The target is a cupin from the Patescibacteria group, possibly one domain of a larger protein.

Target sequence: MVVMPNTIIKPWGFEIKLTDDSLPYSGKIAFTKAGHRWSLQSHDQKTETITLLSGQAKFTLGQDTNEMKPNIGYTVLPNTIHRFEAISDCVTVEIATPEIGTTTRLQDDFNRPSETETIRNSPNRGWNNLNE

Starting antibody Fv, numbered sequentially along each chain: VH: DVQLQESGPSLVKPSQTLSLTCSVTGDSIKWRFGSWIRKFPGNRLEYMGFVTHSGETYYNPSLKSRISITRDTSKNQYYLDLNSVTTEDTATYYCANNGMKYWGQGTLVTVSA VL: DIVLTQSPATLSVTPGNSVSLSCRASQSIINSLHWYQQKSHESPRLLIKYASKLESGIPSRFSGSGSGTDFTLSINSVETEDFGMYFCQQNRGFQITFGGGTKLEIK

Backbone model:
Amino acid sequence: MVVMPNTIIKPWGFEIKLTDDSLPYSGKIAFTKAGHRWSLQSHDQKTETITLLSGQAKFTLGQDTNEMKPNIGYTVLPNTIHRFEAISDCVTVEIATPEIGTTTRLQDDFNRPSETETIRNSPNRGWNNLNE
Amino acid sequence: DVQLQESGPSLVKPSQTLSLTCSVTGDSIKWRFGSWIRKFPGNRLEYMGFVTHSGETYYNPSLKSRISITRDTSKNQYYLDLNSVTTEDTATYYCANNGMKYWGQGTLVTVSA
Amino acid sequence: DIVLTQSPATLSVTPGNSVSLSCRASQSIINSLHWYQQKSHESPRLLIKYASKLESGIPSRFSGSGSGTDFTLSINSVETEDFGMYFCQQNRGFQITFGGGTKLEIK
Repeated sequence: MVVMPNTIIKPWGFEIKLTDDSLPYSGKIAFTKAGHRWSLQSHDQKTETITLLSGQAKFTLGQDTNEMKPNIGYTVLPNTIHRFEAISDCVTVEIATPEIGTTTRLQDDFNRPSETETIRNSPNRGWNNLNE
Repeated sequence: DVQLQESGPSLVKPSQTLSLTCSVTGDSIKWRFGSWIRKFPGNRLEYMGFVTHSGETYYNPSLKSRISITRDTSKNQYYLDLNSVTTEDTATYYCANNGMKYWGQGTLVTVSA
Repeated sequence: DIVLTQSPATLSVTPGNSVSLSCRASQSIINSLHWYQQKSHESPRLLIKYASKLESGIPSRFSGSGSGTDFTLSINSVETEDFGMYFCQQNRGFQITFGGGTKLEIK
């Protein structure tokens, strides 16, 4: 079965969602612009594995940050602090459990709120007022 | 061979600010979170907070109005300031980094008049 | 706030015997539970991360198990160097708390 791509615009770039929400797993490709970074965050229920396909990046996993090695799986268990930081334009792949629970953001360069299920399903994912 | 060492006063008067320095050798703090932890008499540990590799902070809510954690990557040091101390702040203070894998030796700070 | 309750508070054991130390969380922390040892006059030492992942350089007689709310640190064939305090620690989200500790002492 071929699934049509679903592109989600982010302030740091965009994602192509590879899987529909009814499946017991999630897959995404993310494109992150040079000099941009995701929020410093944790998930209360989601397990995800992230790999760098191209570009140069730093990855915070737990309380350690390292230059991200390409083609290596970085698994983020629930409640683990993490952040992706692009040095150059980057492409990453994410494989995860379903999009459930809450994403808590300790810090976000774009002042986005923590992501609950309500916000995840809302227009602009709750960041209508974050264009300032 | 990562080593952390706390330094600062061992005696502080009530209402003053407790200021400690953590010096790190064998690793660069620009890649690590730095943490402060204290151990009270009676062996109770309390996590005080962290500073990230890029300067963001998280503080224990019970301390949030009194605590500041900072760092200087050029000196490879972390800092703790705890304002308005009372005798209940008497404890051994530890710095730690790398997900609390590496700890300093600890420094006993007594708060008394 | 997530409270960690360690039991027993003190555990006396003859070297060579095996022991289990308990840590219970007041709500699910899934597997975000870590174990530390602190001997007299020493700093805490990380033994186990994420309930069961043994840290490099830690003897294989140490192991961890559990998930959700109930966690166990096991020491197979306790050695004299193992006596001291043992603490569990959790980090659900950004909040970090420690358990009250278990003192392991010679019987």

All structures and binding outcomes here come from computation, and none is an experimental measurement.

The first trial puts phenylalanine in place of heavy Trp31, which lies against target Lys58, Thr65, Asn66 and Glu67, and aspartate in place of heavy His53, which hydrogen-bonds to target Thr65 and Glu85. Predicted binding is essentially unchanged, and the starting design remains the reference. Heavy Phe31 keeps only a backbone hydrogen bond to target Thr65, which heavy Asp53 also still holds. New contacts elsewhere may offset the losses.

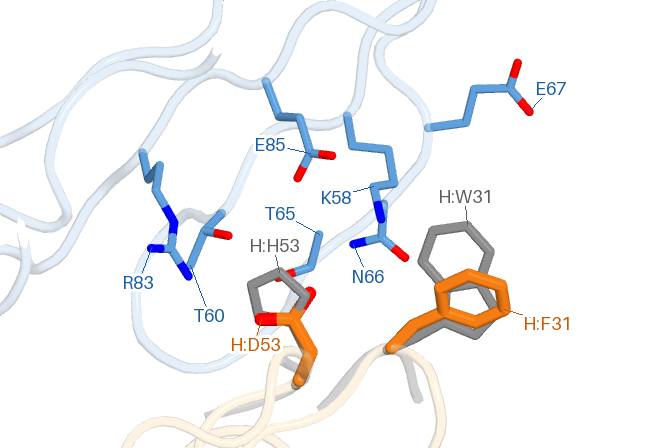
Phenylalanine at heavy 31 and aspartate at heavy 53 near target Lys58, Thr65 and Glu85, with old side chains gray, new ones orange and target residues blue. Each close-up shows one of several predicted models, with close polar atoms joined by dashes; a bond that most other predictions lack is treated as absent in the text.

Next, phenylalanine goes in place of heavy Ser54, a hydrogen-bond partner of target Arg37, and glutamate in place of light Ile30, which rests on target Pro78. The pair is predicted to destabilize the complex severely. No reliable binding arrangement emerges, so contacts cannot explain the result, though a large ring may fit poorly in serine's polar spot.

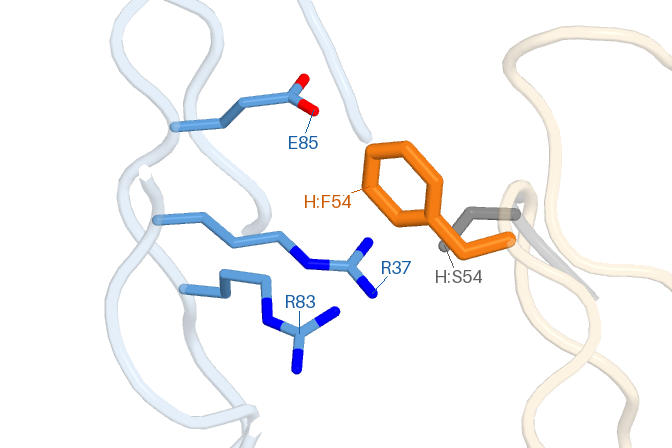
Phenylalanine in place of heavy Ser54, with target Arg37, Arg83 and Glu85.

The third trial has lysine in place of light Ile30 and glutamine in place of heavy Phe33, which nestles against target Thr60, Gln63 and Ile81. Predicted affinity is far lower, and the model cannot place the antibody with confidence. Losing the ring's nonpolar packing is a plausible cause, but the lysine could also be responsible.

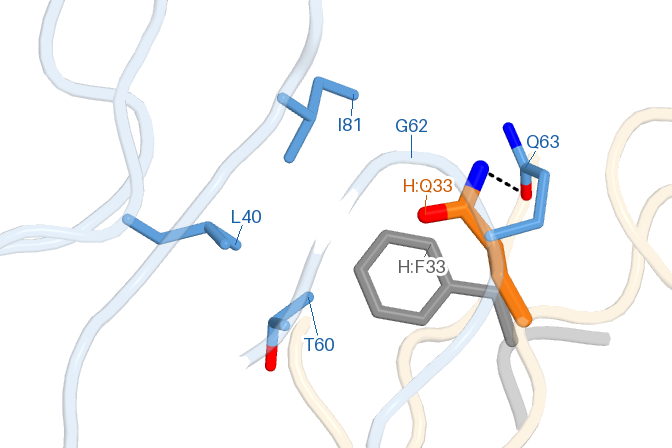
Glutamine in place of heavy Phe33, with target Thr60, Gln63 and Ile81.

Arginine in place of heavy Trp31, beside target Thr65, is then paired with asparagine in place of heavy Tyr58, which leans on target Leu106. The substitutions are predicted to be harmless but bring no clear gain, so the reference stays. Heavy Arg31 keeps the backbone bond and packing with target Thr65 and hydrogen-bonds to target Asn66, while heavy Asn58 still reaches target Leu106. Neither ring seems essential.

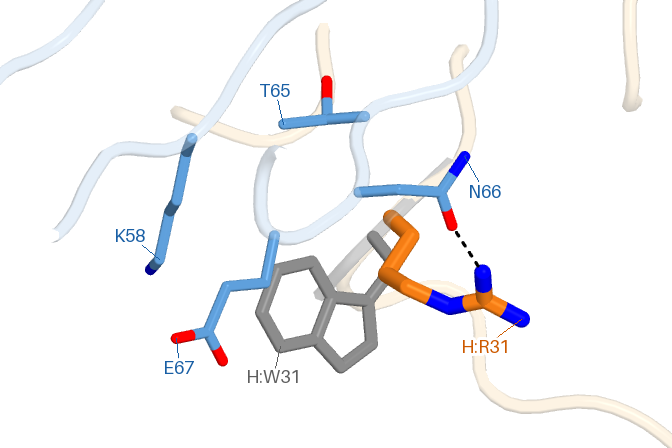
Arginine in place of heavy Trp31, with target Lys58, Thr65, Asn66 and Glu67.

The fifth trial repeats arginine in place of heavy Trp31 and adds tyrosine in place of heavy Asn98, which only grazes target Asp64. This design underperforms in silico. Heavy Tyr98 gets no better grip on that aspartate, and heavy Arg31 makes no bond to target Asn66 this time. Since the arginine was tolerated before, the tyrosine is the likelier cause.

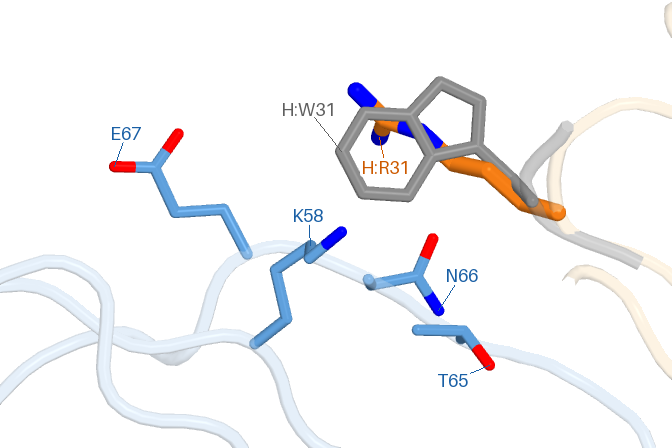
Arginine at heavy 31 beside target Lys58, Thr65, Asn66 and Glu67.

Returning to the two residues that meet target Thr65, the sixth trial puts threonine in place of heavy Trp31 and glycine in place of heavy His53. Predicted binding is reduced. Heavy Thr31 retains just the backbone bond, and heavy Gly53 makes no lasting contact. Shrinking both probably leaves target Thr65 with too little side-chain support.

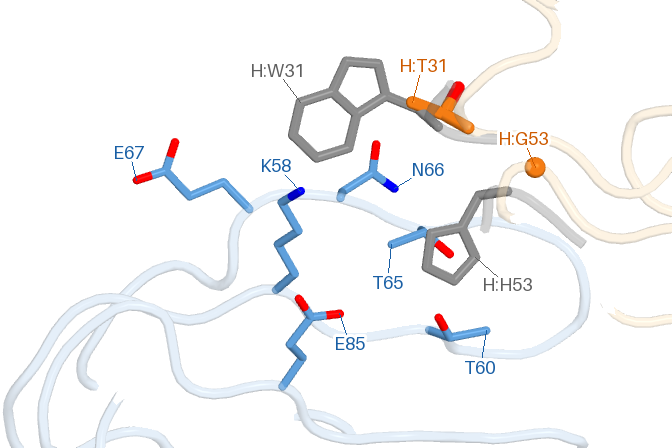
Threonine at heavy 31 and glycine at heavy 53, with target Lys58, Thr65 and Glu85.

The seventh trial uses leucine in place of heavy Phe33, the ring against target Thr60, Gln63 and Ile81, and phenylalanine in place of heavy Gly99, which brushes target Gln63 and Asp64. The combination is predicted to be very harmful, and no dependable pose is found. Leucine may not fill the ring's space, or heavy 99 may lack room for a side chain.

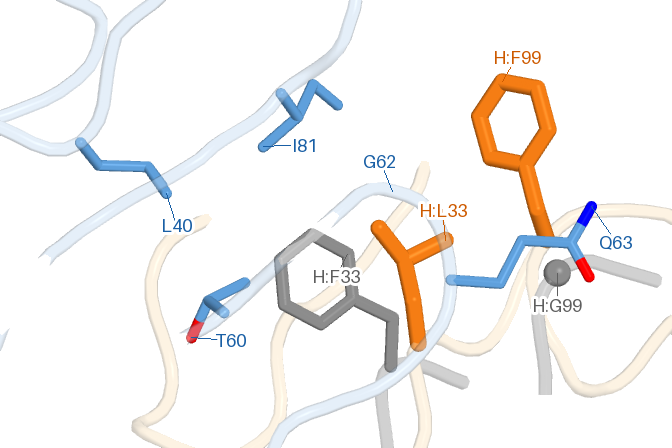
Leucine at heavy 33 and phenylalanine at heavy 99, with target Thr60, Gln63 and Ile81.

In the eighth trial, tyrosine goes in place of heavy Phe50, which contacts target Ile81 and Leu106, and valine in place of heavy Thr57, which skims that leucine. Arginine also goes in place of light Gly93, whose backbone bonds to target Asn79. Predicted affinity is lower. Light Arg93 forms a salt bridge with target Asp44 but loses the backbone bond, heavy Tyr50 loses target Ile81, and heavy Val57 has no stable contact. The new charge pair apparently does not repay the lost fit.

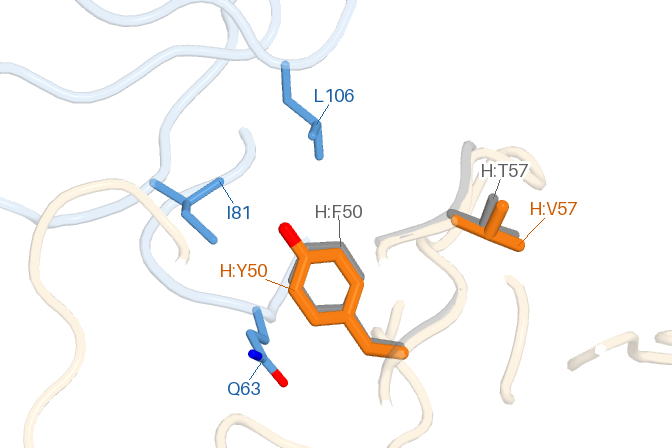
Tyrosine at heavy 50 and valine at heavy 57, with target Gln63, Ile81 and Leu106.

The ninth trial puts arginine in place of light Tyr50, which sits on target Leu77, and leucine in place of light Glu55, which has no regular target contact. The pair is predicted to stabilize the complex and becomes the reference. Light Arg50 keeps the packing and hydrogen-bonds to the backbone of target Pro78, while light Ser32 and Asn91 gain bonds to target Asn79. Arginine's long stem and donor tip plausibly suit this loop, though light Leu55, still out of contact, could help indirectly.

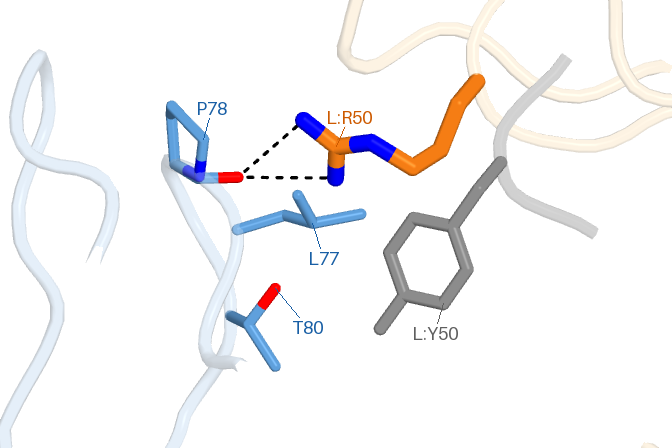
Arginine in place of light Tyr50, with target Leu77, Pro78 and Thr80.

Next come arginine in place of heavy Asn98, at the fringe of target Gln63 and Asp64, and lysine in place of light Arg92, which pairs with target Asp44 and lies against target Asn79. Predicted binding is improved, and both are carried into the new reference. Heavy Arg98 packs against target Asp64 and forms a salt bridge with it, while light Lys92 keeps only the asparagine contact. The new bridge may be worth more than the one given up.

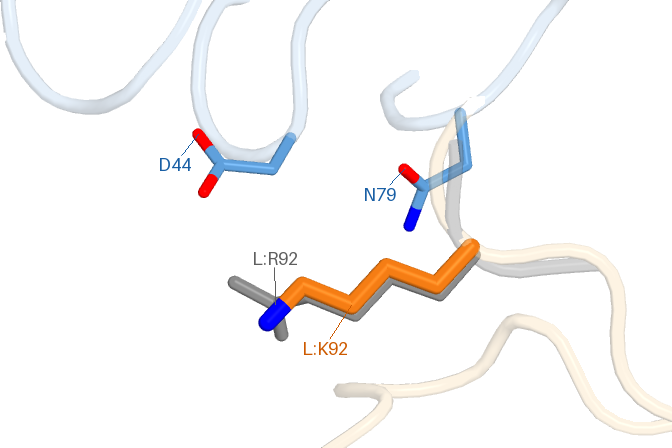
Lysine in place of light Arg92, with target Asp44 and Asn79.

The eleventh trial combines phenylalanine in place of heavy Trp31, glycine in place of heavy Arg98 and lysine in place of light Arg50. The old residues meet the target around Thr65, Asp64 and Leu77, respectively. The variant underperforms the reference in silico. Heavy Phe31 again sheds its packing, the salt bridge disappears, and heavy Gly99 loses a backbone bond to target Gln63. Light Lys50 holds target Pro78 but trades target Leu77 for a bond to target Thr80. Any of these losses could contribute.

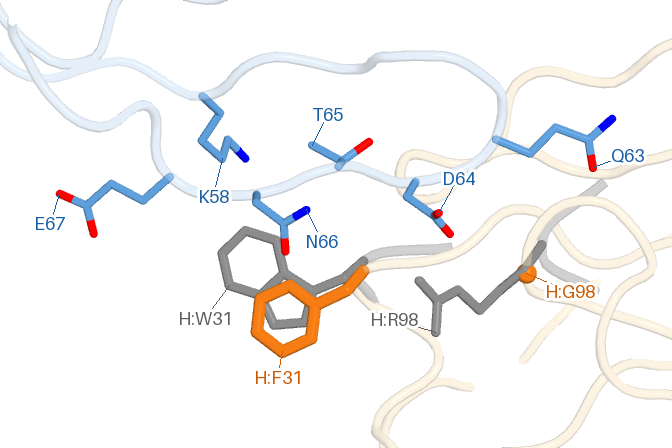
Phenylalanine at heavy 31 and glycine at heavy 98, with target Gln63, Asp64 and Thr65.

Arginine in place of heavy Ser35, now only just reaching target Gln63, is then tried with alanine in place of light Ser32, which packs and hydrogen-bonds with target Asn79. Predicted affinity is much lower, with no trustworthy pose to inspect. Arginine may crowd the interface, and alanine lacks the bonding hydroxyl, but the effects cannot be separated.

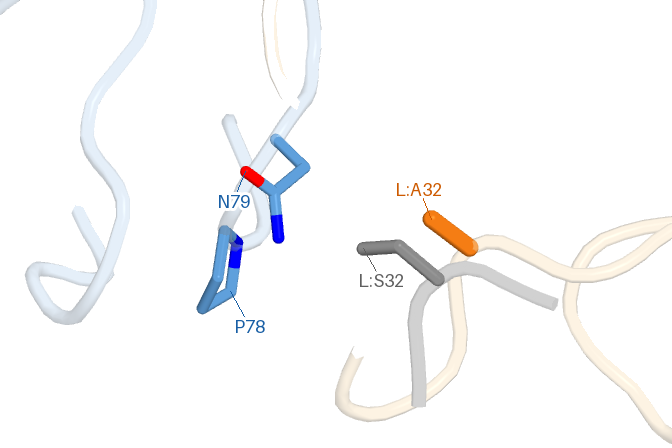
Alanine in place of light Ser32, with target Pro78 and Asn79.

The thirteenth trial restores asparagine in place of heavy Arg98, the partner of target Asp64, and tyrosine in place of light Arg50, which holds target Leu77 and Pro78. The reversal is predicted to be harmful. The salt bridge goes, along with the bonds from light 50 to target Pro78 and from heavy Gly99 to target Gln63. Light Leu55 and Lys92 are still present, so at least one of the arginines appears to matter.

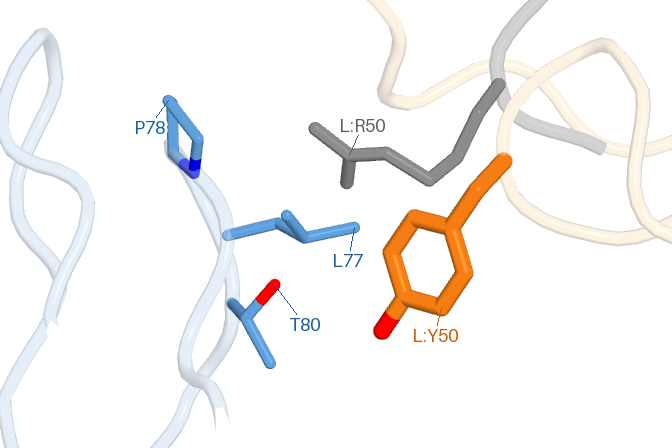
Tyrosine in place of light Arg50, with target Leu77, Pro78 and Thr80.

Threonine then goes in place of light Ile30, now marginally touching target Asp44 and Gln45, and serine in place of light Asn91, which bonds to the backbone of target Asn79. Predicted binding is about unchanged, and the reference stands. Both new residues make only faint contact, suggesting that the lost bond is dispensable.

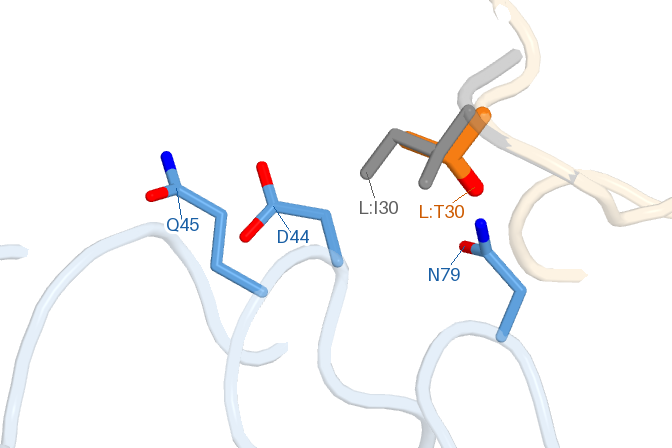
Threonine in place of light Ile30, with target Asp44, Gln45 and Asn79.

The fifteenth trial repeats serine in place of light Asn91, beside target Asn79. It adds asparagine in place of heavy Ser35, at the edge of target Gln63, and threonine in place of heavy His53, which bonds to target Thr65 and Glu85. This design outperforms the reference in silico and replaces it. Heavy Asn35 hydrogen-bonds to target Gln63, and heavy Thr53 keeps the bond and packing with target Thr65 while releasing Glu85. Light Ser91 again makes little contact and earlier accompanied no gain, so the heavy substitutions are the likelier source.

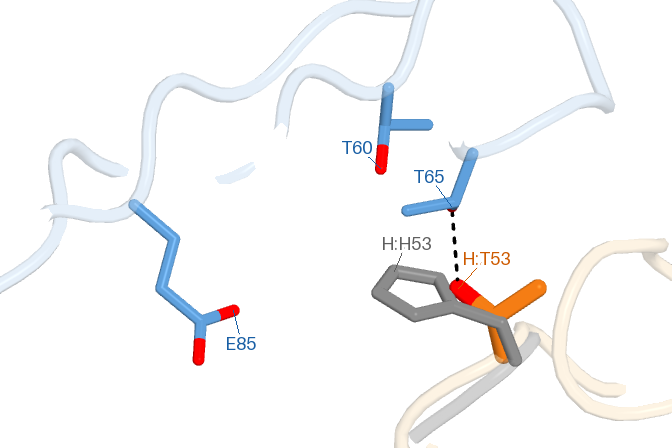
Threonine in place of heavy His53, with target Thr60, Thr65 and Glu85.

That design is the best overall, with far higher predicted affinity than the start and a confidently modelled interface. It carries heavy Asn35, Thr53 and Arg98 and light Arg50, Leu55, Ser91 and Lys92.

Final sequence: VH: DVQLQESGPSLVKPSQTLSLTCSVTGDSIKWRFGNWIRKFPGNRLEYMGFVTTSGETYYNPSLKSRISITRDTSKNQYYLDLNSVTTEDTATYYCANRGMKYWGQGTLVTVSA VL: DIVLTQSPATLSVTPGNSVSLSCRASQSIINSLHWYQQKSHESPRLLIKRASKLLSGIPSRFSGSGSGTDFTLSINSVETEDFGMYFCQQSKGFQITFGGGTKLEIK

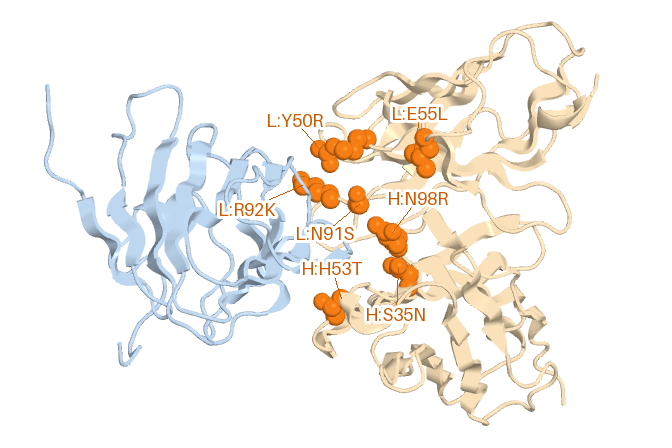
The final complex, with the target pale blue, the binder pale orange and side chains that differ from the start as orange spheres.

The predictions favor a binder that grips target Gln63 to Thr65 through backbone bonds from heavy 31, 33 and 99, an amide at heavy 35, a small hydrogen-bonding side chain at heavy 53 and arginine at heavy 98. Phenylalanines at heavy 33, heavy 50 and light 94 cover the nonpolar surface around target Ile81 and Leu106. Heavy Glu56 pairs with target Arg37 and Arg83, although it was never varied. Along target Leu77 to Asn79, the preferred light residues are arginine at 50, serine at 32 and glycine at 93. Bonds to target Asp44 and Glu85 appear optional.

Since substitutions always came in groups, the cautions are tentative. The predictions disfavor replacing heavy Phe33, stripping the side chain from heavy 53 or 98, removing the hydroxyl of light Ser32, charging light 30, and adding bulk at heavy 54, heavy 99 or light 93, or as much as an arginine at heavy 35.